# Lab notes on a nanobody against VacJ

## The target and its site

The target was VacJ from Halieaceae, in a sequence that may cover only one domain of the protein.

Target sequence: MLNRDLLIVRLKQPFVDWINDSDPYEDSRHTNLESANKDCAAFLIHDFASENIDDWLEQCYLTLFEEVLEQWYVDESLWPKDRDLKLFKAWCEIEMHGVIIDLVMDPLLDTDFEDI

The site combined a helical stretch with neighbouring loops. The helix carried E67, E70, Q71 and W72; a short loop, Y73 to D75, followed, and then E76 and S77 in helix again. Beside these lay a loop with D23, P24, Y25 and S28, and further out D39 and D112. The surface was rich in acids, but W72, Y73, Y25, P24 and V74 gave it greasy and aromatic patches too.

The binder was a nanobody, a single antibody domain that reaches its target mainly through three loops, CDR1, CDR2 and CDR3. Residues are numbered sequentially along each chain.

Starting design: QVQLVESGGGLVQAGGSLRLSCAASRSSLGIDRMGWYRQAPGKQRELVADITRGGITNYADSVKGRFTIARDNAKNTAYLQMNSLKPEDTAVYYCNAAGIFKPEVGLWGQGTQVTVSS

In the starting model, CDR3 did much of the work. The binder's I100 and F101 lay against Q71, K102 paired with D23, and V105 and L107 covered the loop residues. R26 in CDR1 formed salt bridges with E70 and E76, and R53 in CDR2 formed one with D112. Every structure and every verdict below was computed by prediction; nothing was measured at a bench.

Each variant was built on the baseline, meaning the best design so far.

## CDR3 against D23 and W72

Variant K102P + V105L behaved as a severely compromised binder in the predictions. Both positions sit in CDR3. In the baseline, K102 made a salt bridge with the target's D23, hydrogen-bonded through its side chain to the backbone of S28, and lay against W72 and Y73. V105 covered P24, Y25 and Y73. The model could not place the variant reliably, so its new contacts could not be read. Proline has no charge to offer D23, which may have contributed, but the pair left the share of each substitution open. The starting design remained the baseline.

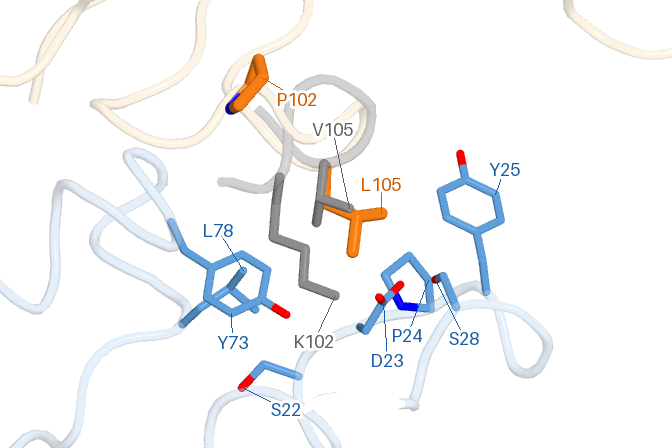
K102P and V105L laid onto the earlier design's pose, near the target's D23, P24, Y25, S28 and Y73, with old side chains in gray, new ones in orange and target residues in blue. In every panel, a dashed line is a polar contact in that particular model; some don't hold up in repeat predictions, and the text doesn't count them.

Assessed F101D, also in CDR3; the binder was predicted to underperform the baseline by a wide margin. F101 had rested on the target's Q71 and W72, while its backbone hydrogen-bonded with the backbone of Q71. With aspartate there, no trustworthy pose emerged. A likely reason is that aspartate swapped an aromatic ring for a negative charge on a surface already crowded with acids. The baseline was unchanged.

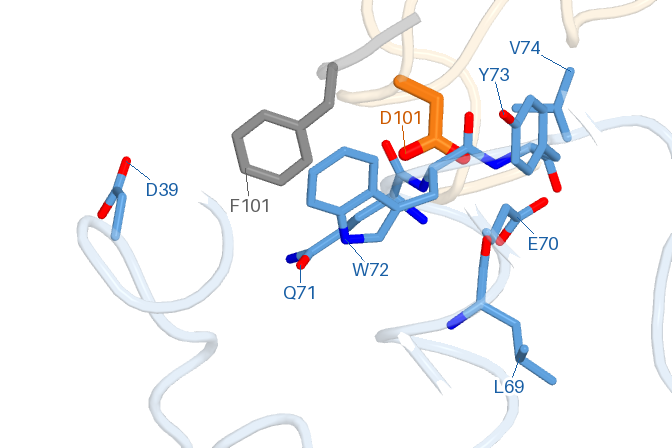
F101D laid onto the earlier design's pose, with the target's D39, E70, Q71 and W72 among the residues drawn.

## CDR1 and CDR2 beside the acidic helix, and K102 again

Tried L29S + G54V, one substitution in CDR1 and one in CDR2; binding to the target rose, per model. L29 had made only marginal contact with D112, whereas S29 hydrogen-bonded to the target's E67. G54 had no lasting contact, and V54 merely grazed I116. Elsewhere the binder's Q1, V2 and N73 settled against D75, V74 and D112, while I100 lost its backbone hydrogen bond with Q71. A small polar serine plausibly suits a glutamate better than leucine does, though the two substitutions were not separated. This variant became the baseline.

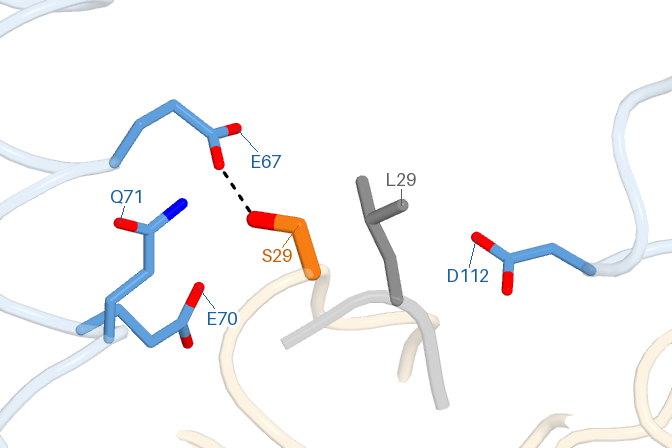
L29S in CDR1, with the target's E67, E70, Q71 and D112.

The K102L variant was set against the new baseline, and its predicted binding to the target was found to be far inferior. K102 still held its salt bridge with D23, its hydrogen bond to the backbone of S28 and its packing on W72 and Y73. Leucine could keep some greasy contact in principle, but it cannot pair with an acid, and that is the probable cost. No dependable pose was available to check this. The baseline stayed.

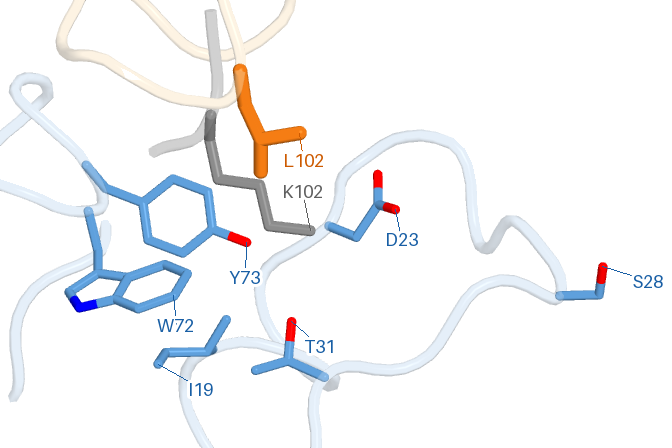
K102L in CDR3, with the target's D23, S28, W72 and Y73 among the residues drawn.

Against the baseline, the S28F variant lost heavily on predicted affinity. The binder's S28, in CDR1, had hydrogen-bonded to the target's E70; F28 only brushed that residue. The packing of Q1 on D75, V2 on V74 and N73 on D112 disappeared as well, although I100 regained its backbone hydrogen bond with Q71. Phenylalanine's side chain has no polar group to answer a glutamate, a reasonable explanation for at least part of the loss. The baseline was kept.

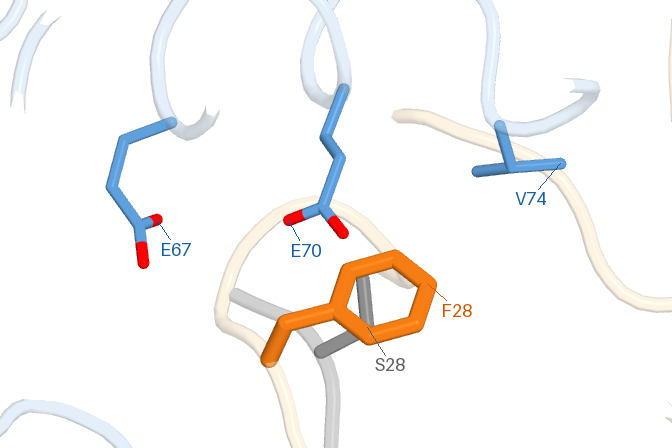
S28F in CDR1, with the target's E67, E70 and V74.

## Position 101, facing Q71 and W72

Next to the baseline, the F101I variant was predicted to bind the target much worse. F101 still lay on Q71 and W72 at this stage. Isoleucine gave up the aromatic ring and brought neither charge nor polarity in return, which may be why the change was costly. The modelled pose was too uncertain to show what replaced the old contacts. The baseline did not move.

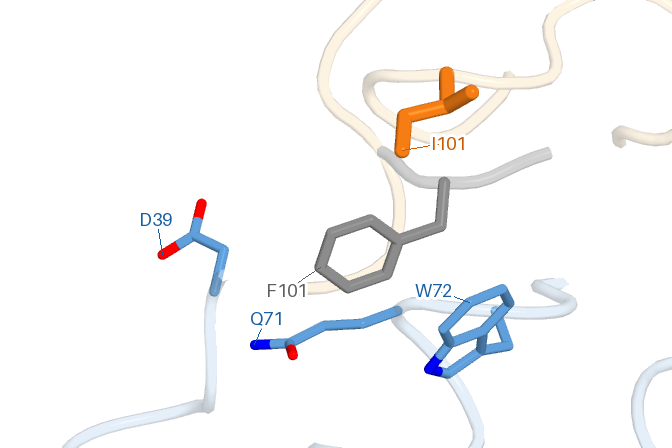
F101I laid onto the earlier design's pose, with the target's D39, Q71 and W72.

Variant F101K behaved as an improved binder, according to the model. K101 kept the contact with Q71 and W72 and added a hydrogen bond from its side chain to the backbone of the target's D39. Backbone hydrogen bonds with Q71 appeared at both K101 and I100, while Q1 lost its packing on D75. Lysine's long, positively charged side chain probably suits this acid-rich surface, and here it gained a polar contact without giving up W72. F101K was carried forward as the baseline.

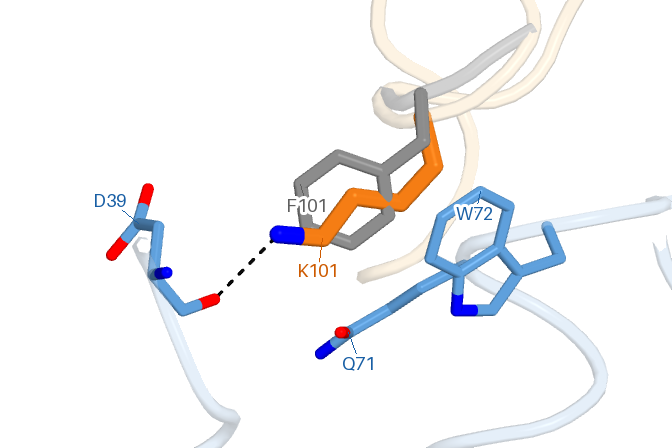
F101K in CDR3, with the target's D39, Q71 and W72.

Assessed K101R; the binder was predicted to perform about like the baseline. R101 preserved the hydrogen bond to the backbone of D39, the backbone pairing with Q71 and the packing on Q71 and W72. It also hydrogen-bonded to the side chain of Q71, with no visible benefit overall. Since both residues are long and positively charged, the near-tie is unsurprising. K101 stayed in the baseline.

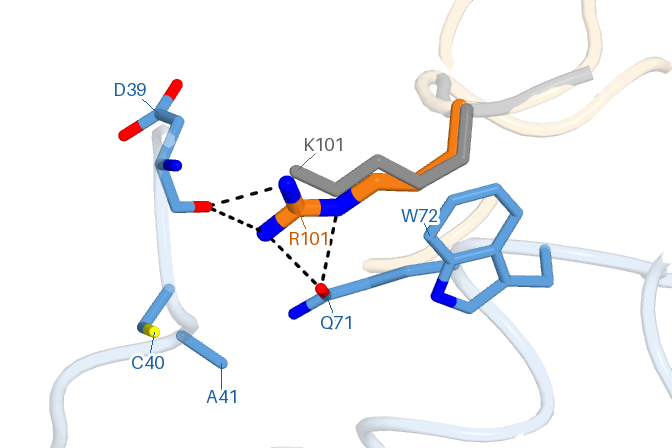
K101R in CDR3, with the target's D39, C40, A41, Q71 and W72.

Tried V54W + K101Q, joining CDR2 and CDR3; binding to the target dropped sharply, per model. V54 had touched I116 only lightly, and W54 found no stable partner. Q101 retained its backbone hydrogen bond with Q71 and its packing on Q71 and W72, but lost the bond to the backbone of D39. The binder's framework residue R71 also came away from I116. Glutamine's lack of charge may have mattered, yet the bulky tryptophan arrived with it, so neither can be blamed alone. The baseline held.

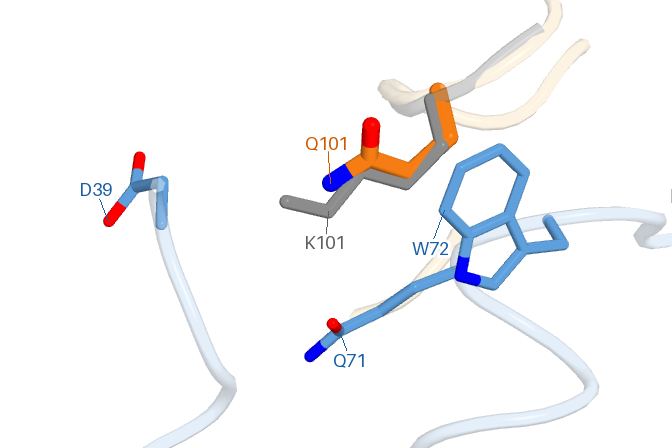
K101Q in CDR3, with the target's D39, Q71 and W72.

## CDR1 and CDR3 around V74

The G30P variant was set against the baseline, and its predicted binding to the target was found to be inferior. G30, in CDR1, had made slight contact with E70, Q71 and V74; P30 kept only a trace of E70. The larger changes were elsewhere. Q1 lost its hydrogen bonds and packing at E76, while V2 moved onto E76 and R53 formed a salt bridge with E67. The binder's D32 also came close to E67, and that pairing of like charges is one plausible source of the loss. G30 was retained.

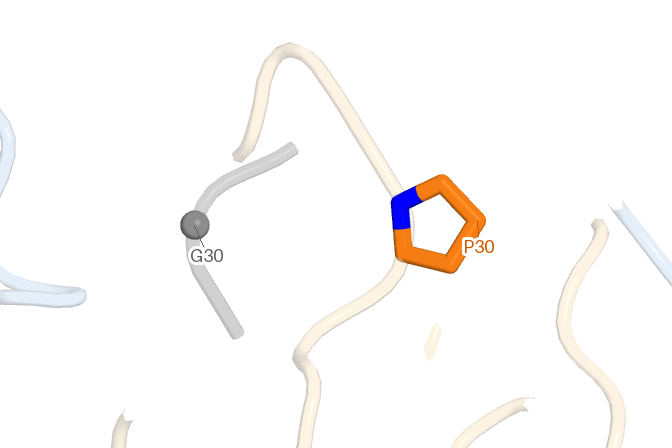
G30P in CDR1, with the old binder laid onto the new pose and no target residue close enough to be drawn.

Against the baseline, the V105G variant won on predicted affinity. V105, in CDR3, had packed on P24, Y25 and Y73. G105 gave up that greasy contact, and its backbone hydrogen-bonded with the backbone of V74 instead. Q1 gained a side-chain hydrogen bond to the backbone of V74 and packed on D75. In exchange, I31 lost its packing on V74, and I100 and K101 lost their backbone hydrogen bonds with Q71. Glycine's small size may have made the new arrangement possible. V105G joined the baseline.

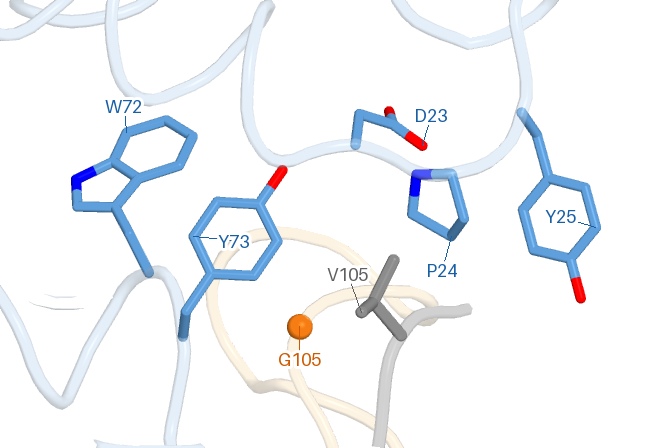
V105G in CDR3, with the target's D23, P24, Y25, W72 and Y73.

Next to this baseline, the R26E + L107F variant was predicted to bind the target far worse. R26, in CDR1, had made salt bridges with the target's E70 and E76; E26 made no lasting contact. F107, in CDR3, still packed on V74 and reached D75 as well. The whole pose shifted, and Q1 lost its contacts with V74 and D75 and its backbone hydrogen bond to E76. Putting a glutamate near two others invites repulsion, a likely part of the damage, but L107F was not tested apart from it. The baseline was unaltered.

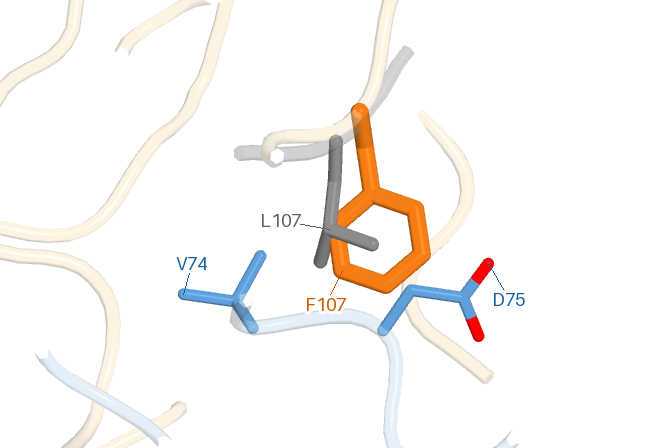
L107F in CDR3, with the target's V74 and D75.

Variant S28G + V54I behaved as a badly compromised binder in the predictions. S28 had hydrogen-bonded to E70, and G28 only skimmed it. Position 54, in CDR2, had no steady contact before or after. Q1 and V2 lost their hold on V74 and D75, while K102 added packing on D23 and Y73. Glycine has no side chain with which to replace serine's hydrogen bond, a plausible cause, though V54I cannot be ruled out. The baseline remained.

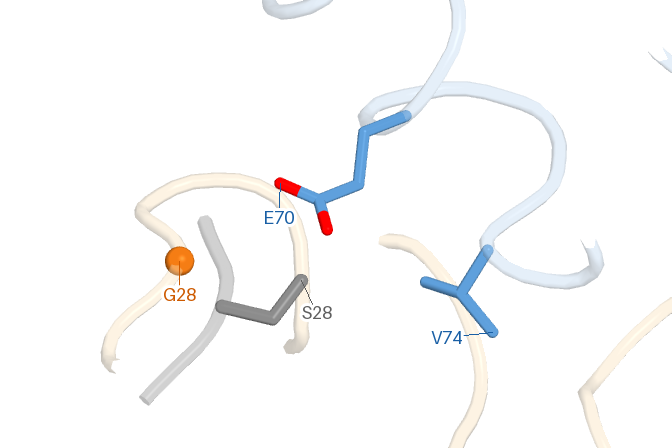
S28G in CDR1, with the target's E70 and V74.

Assessed G105A; the binder was predicted to underperform the baseline by a large margin. A105 packed on P24 and Y73 but lost the backbone hydrogen bond with V74 that G105 had made. Q1 exchanged its bond to the backbone of V74 for one to the side chain of D75, and I31 and I51 picked up greasy contacts. Even one added methyl group may be too much bulk for the backbone pairing. G105 stayed.

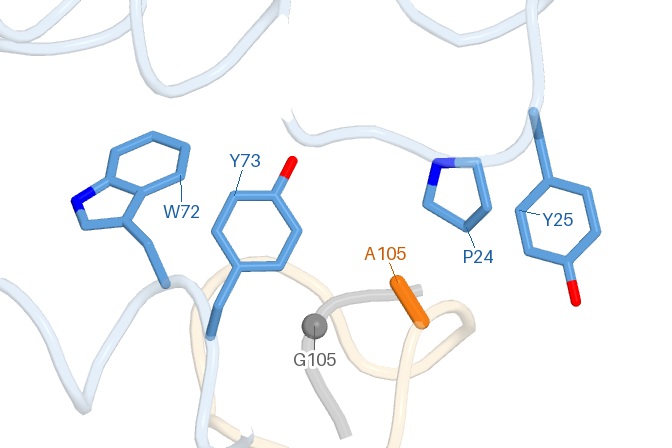
G105A in CDR3, with the target's P24, Y25, W72 and Y73.

Tried I31V, in CDR1; binding to the target dropped, per model. I31 had made only light contact with V74, while V31 packed on it more firmly. On contacts alone this looked like a small gain, so they do not explain the poorer result. I31 was kept.

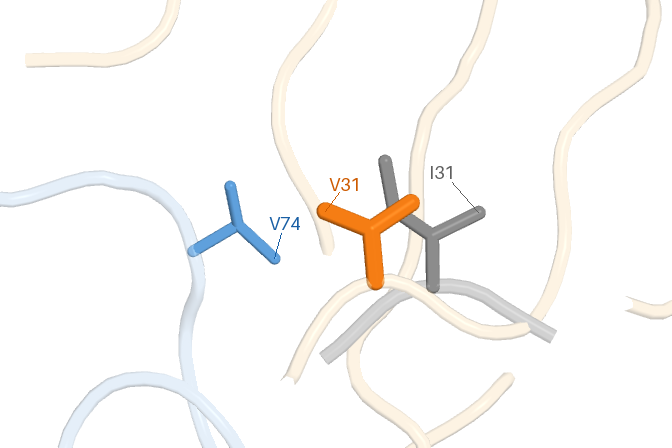
I31V in CDR1, with the target's V74.

## E104 and R26, beside the acids

The E104N variant was set against the baseline, and its predicted binding to the target was found to be nearly indistinguishable. E104, in CDR3, packed on Y25 and hydrogen-bonded to S28, but sat near D23, another acid. N104 kept Y25, dropped S28 and hydrogen-bonded to D23. Relief from the like charges may have offset the lost bond. E104 stayed in the baseline.

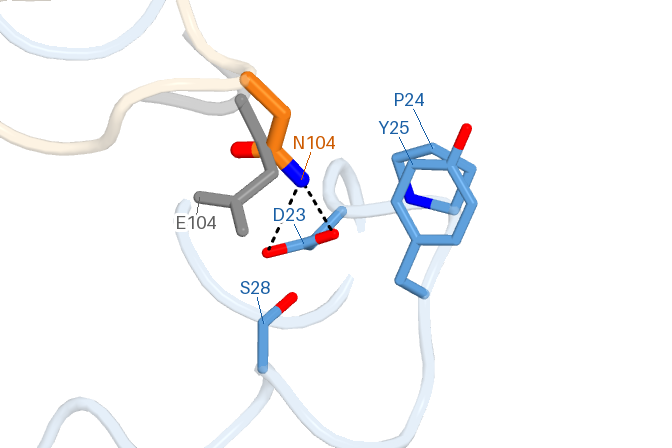
E104N in CDR3, with the target's D23, P24, Y25 and S28.

Against the baseline, the R26N variant lost heavily on predicted affinity. R26 had held E70 and E76 through salt bridges. Asparagine is polar but uncharged, so it could not replace them, the probable reason for the fall. The model gave no reliable pose for the variant. R26 was kept.

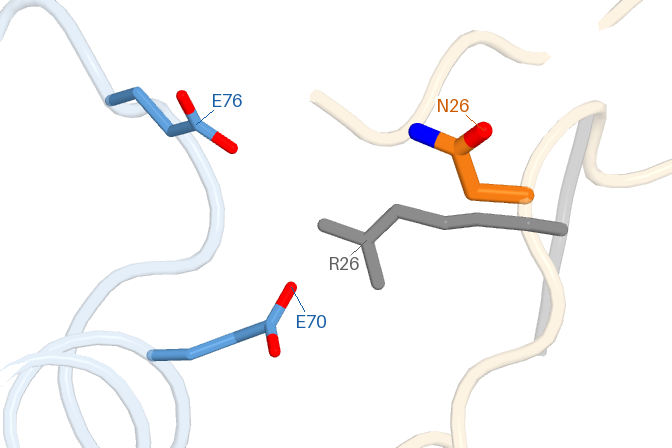
R26N laid onto the earlier design's pose, with the target's E70 and E76.

The best design was therefore the one carrying L29S, G54V, F101K and V105G. It was predicted to bind far better than the starting design, with a confidently modelled interface.

Final design: QVQLVESGGGLVQAGGSLRLSCAASRSSSGIDRMGWYRQAPGKQRELVADITRVGITNYADSVKGRFTIARDNAKNTAYLQMNSLKPEDTAVYYCNAAGIKKPEGGLWGQGTQVTVSS

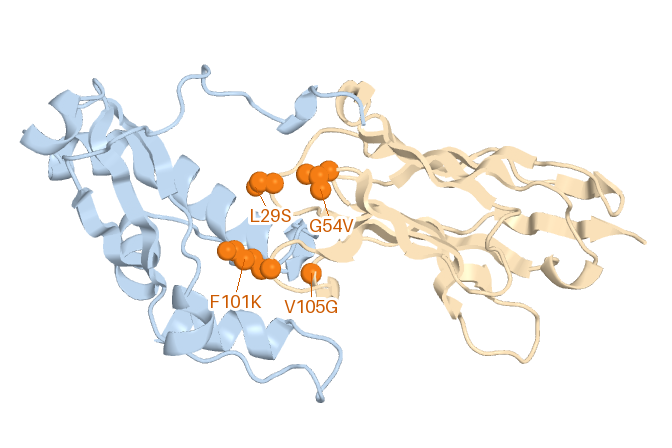
The whole final complex, with the target in pale blue, the binder in pale orange and the side chains that differ from the start as orange spheres.

## What this target wants from a binder

The predictions favor positive charge where the binder meets the target's acids. R26 should stay to pair with E70 and E76: asparagine alone was costly, and glutamate fared badly alongside L107F. K102 should stay for D23 and the backbone of S28, since leucine failed there by itself and proline failed in a pair. At 101, lysine or arginine is favored, able to reach the backbone of D39 while resting on Q71 and W72. Phenylalanine was weaker in the model, and aspartate and isoleucine were far weaker. Glutamine remains unsettled because it came with V54W.

CDR1 needs small polar side chains near the helix. S28 served E70 better than phenylalanine did, and glycine also did poorly, though together with V54I. S29 is a sensible partner for E67, but its benefit was never separated from that of G54V. G30 and I31 are best left alone.

At 105, glycine is favored for its backbone pairing with V74. Valine was weaker there and alanine much weaker, so added bulk is best avoided. Position 104 appears tolerant, with glutamate and asparagine about equal. Q1, V2, R53, I100 and L107 also contribute modelled contacts, but none was tested on its own, so keeping them is a cautious choice, not a demonstrated need.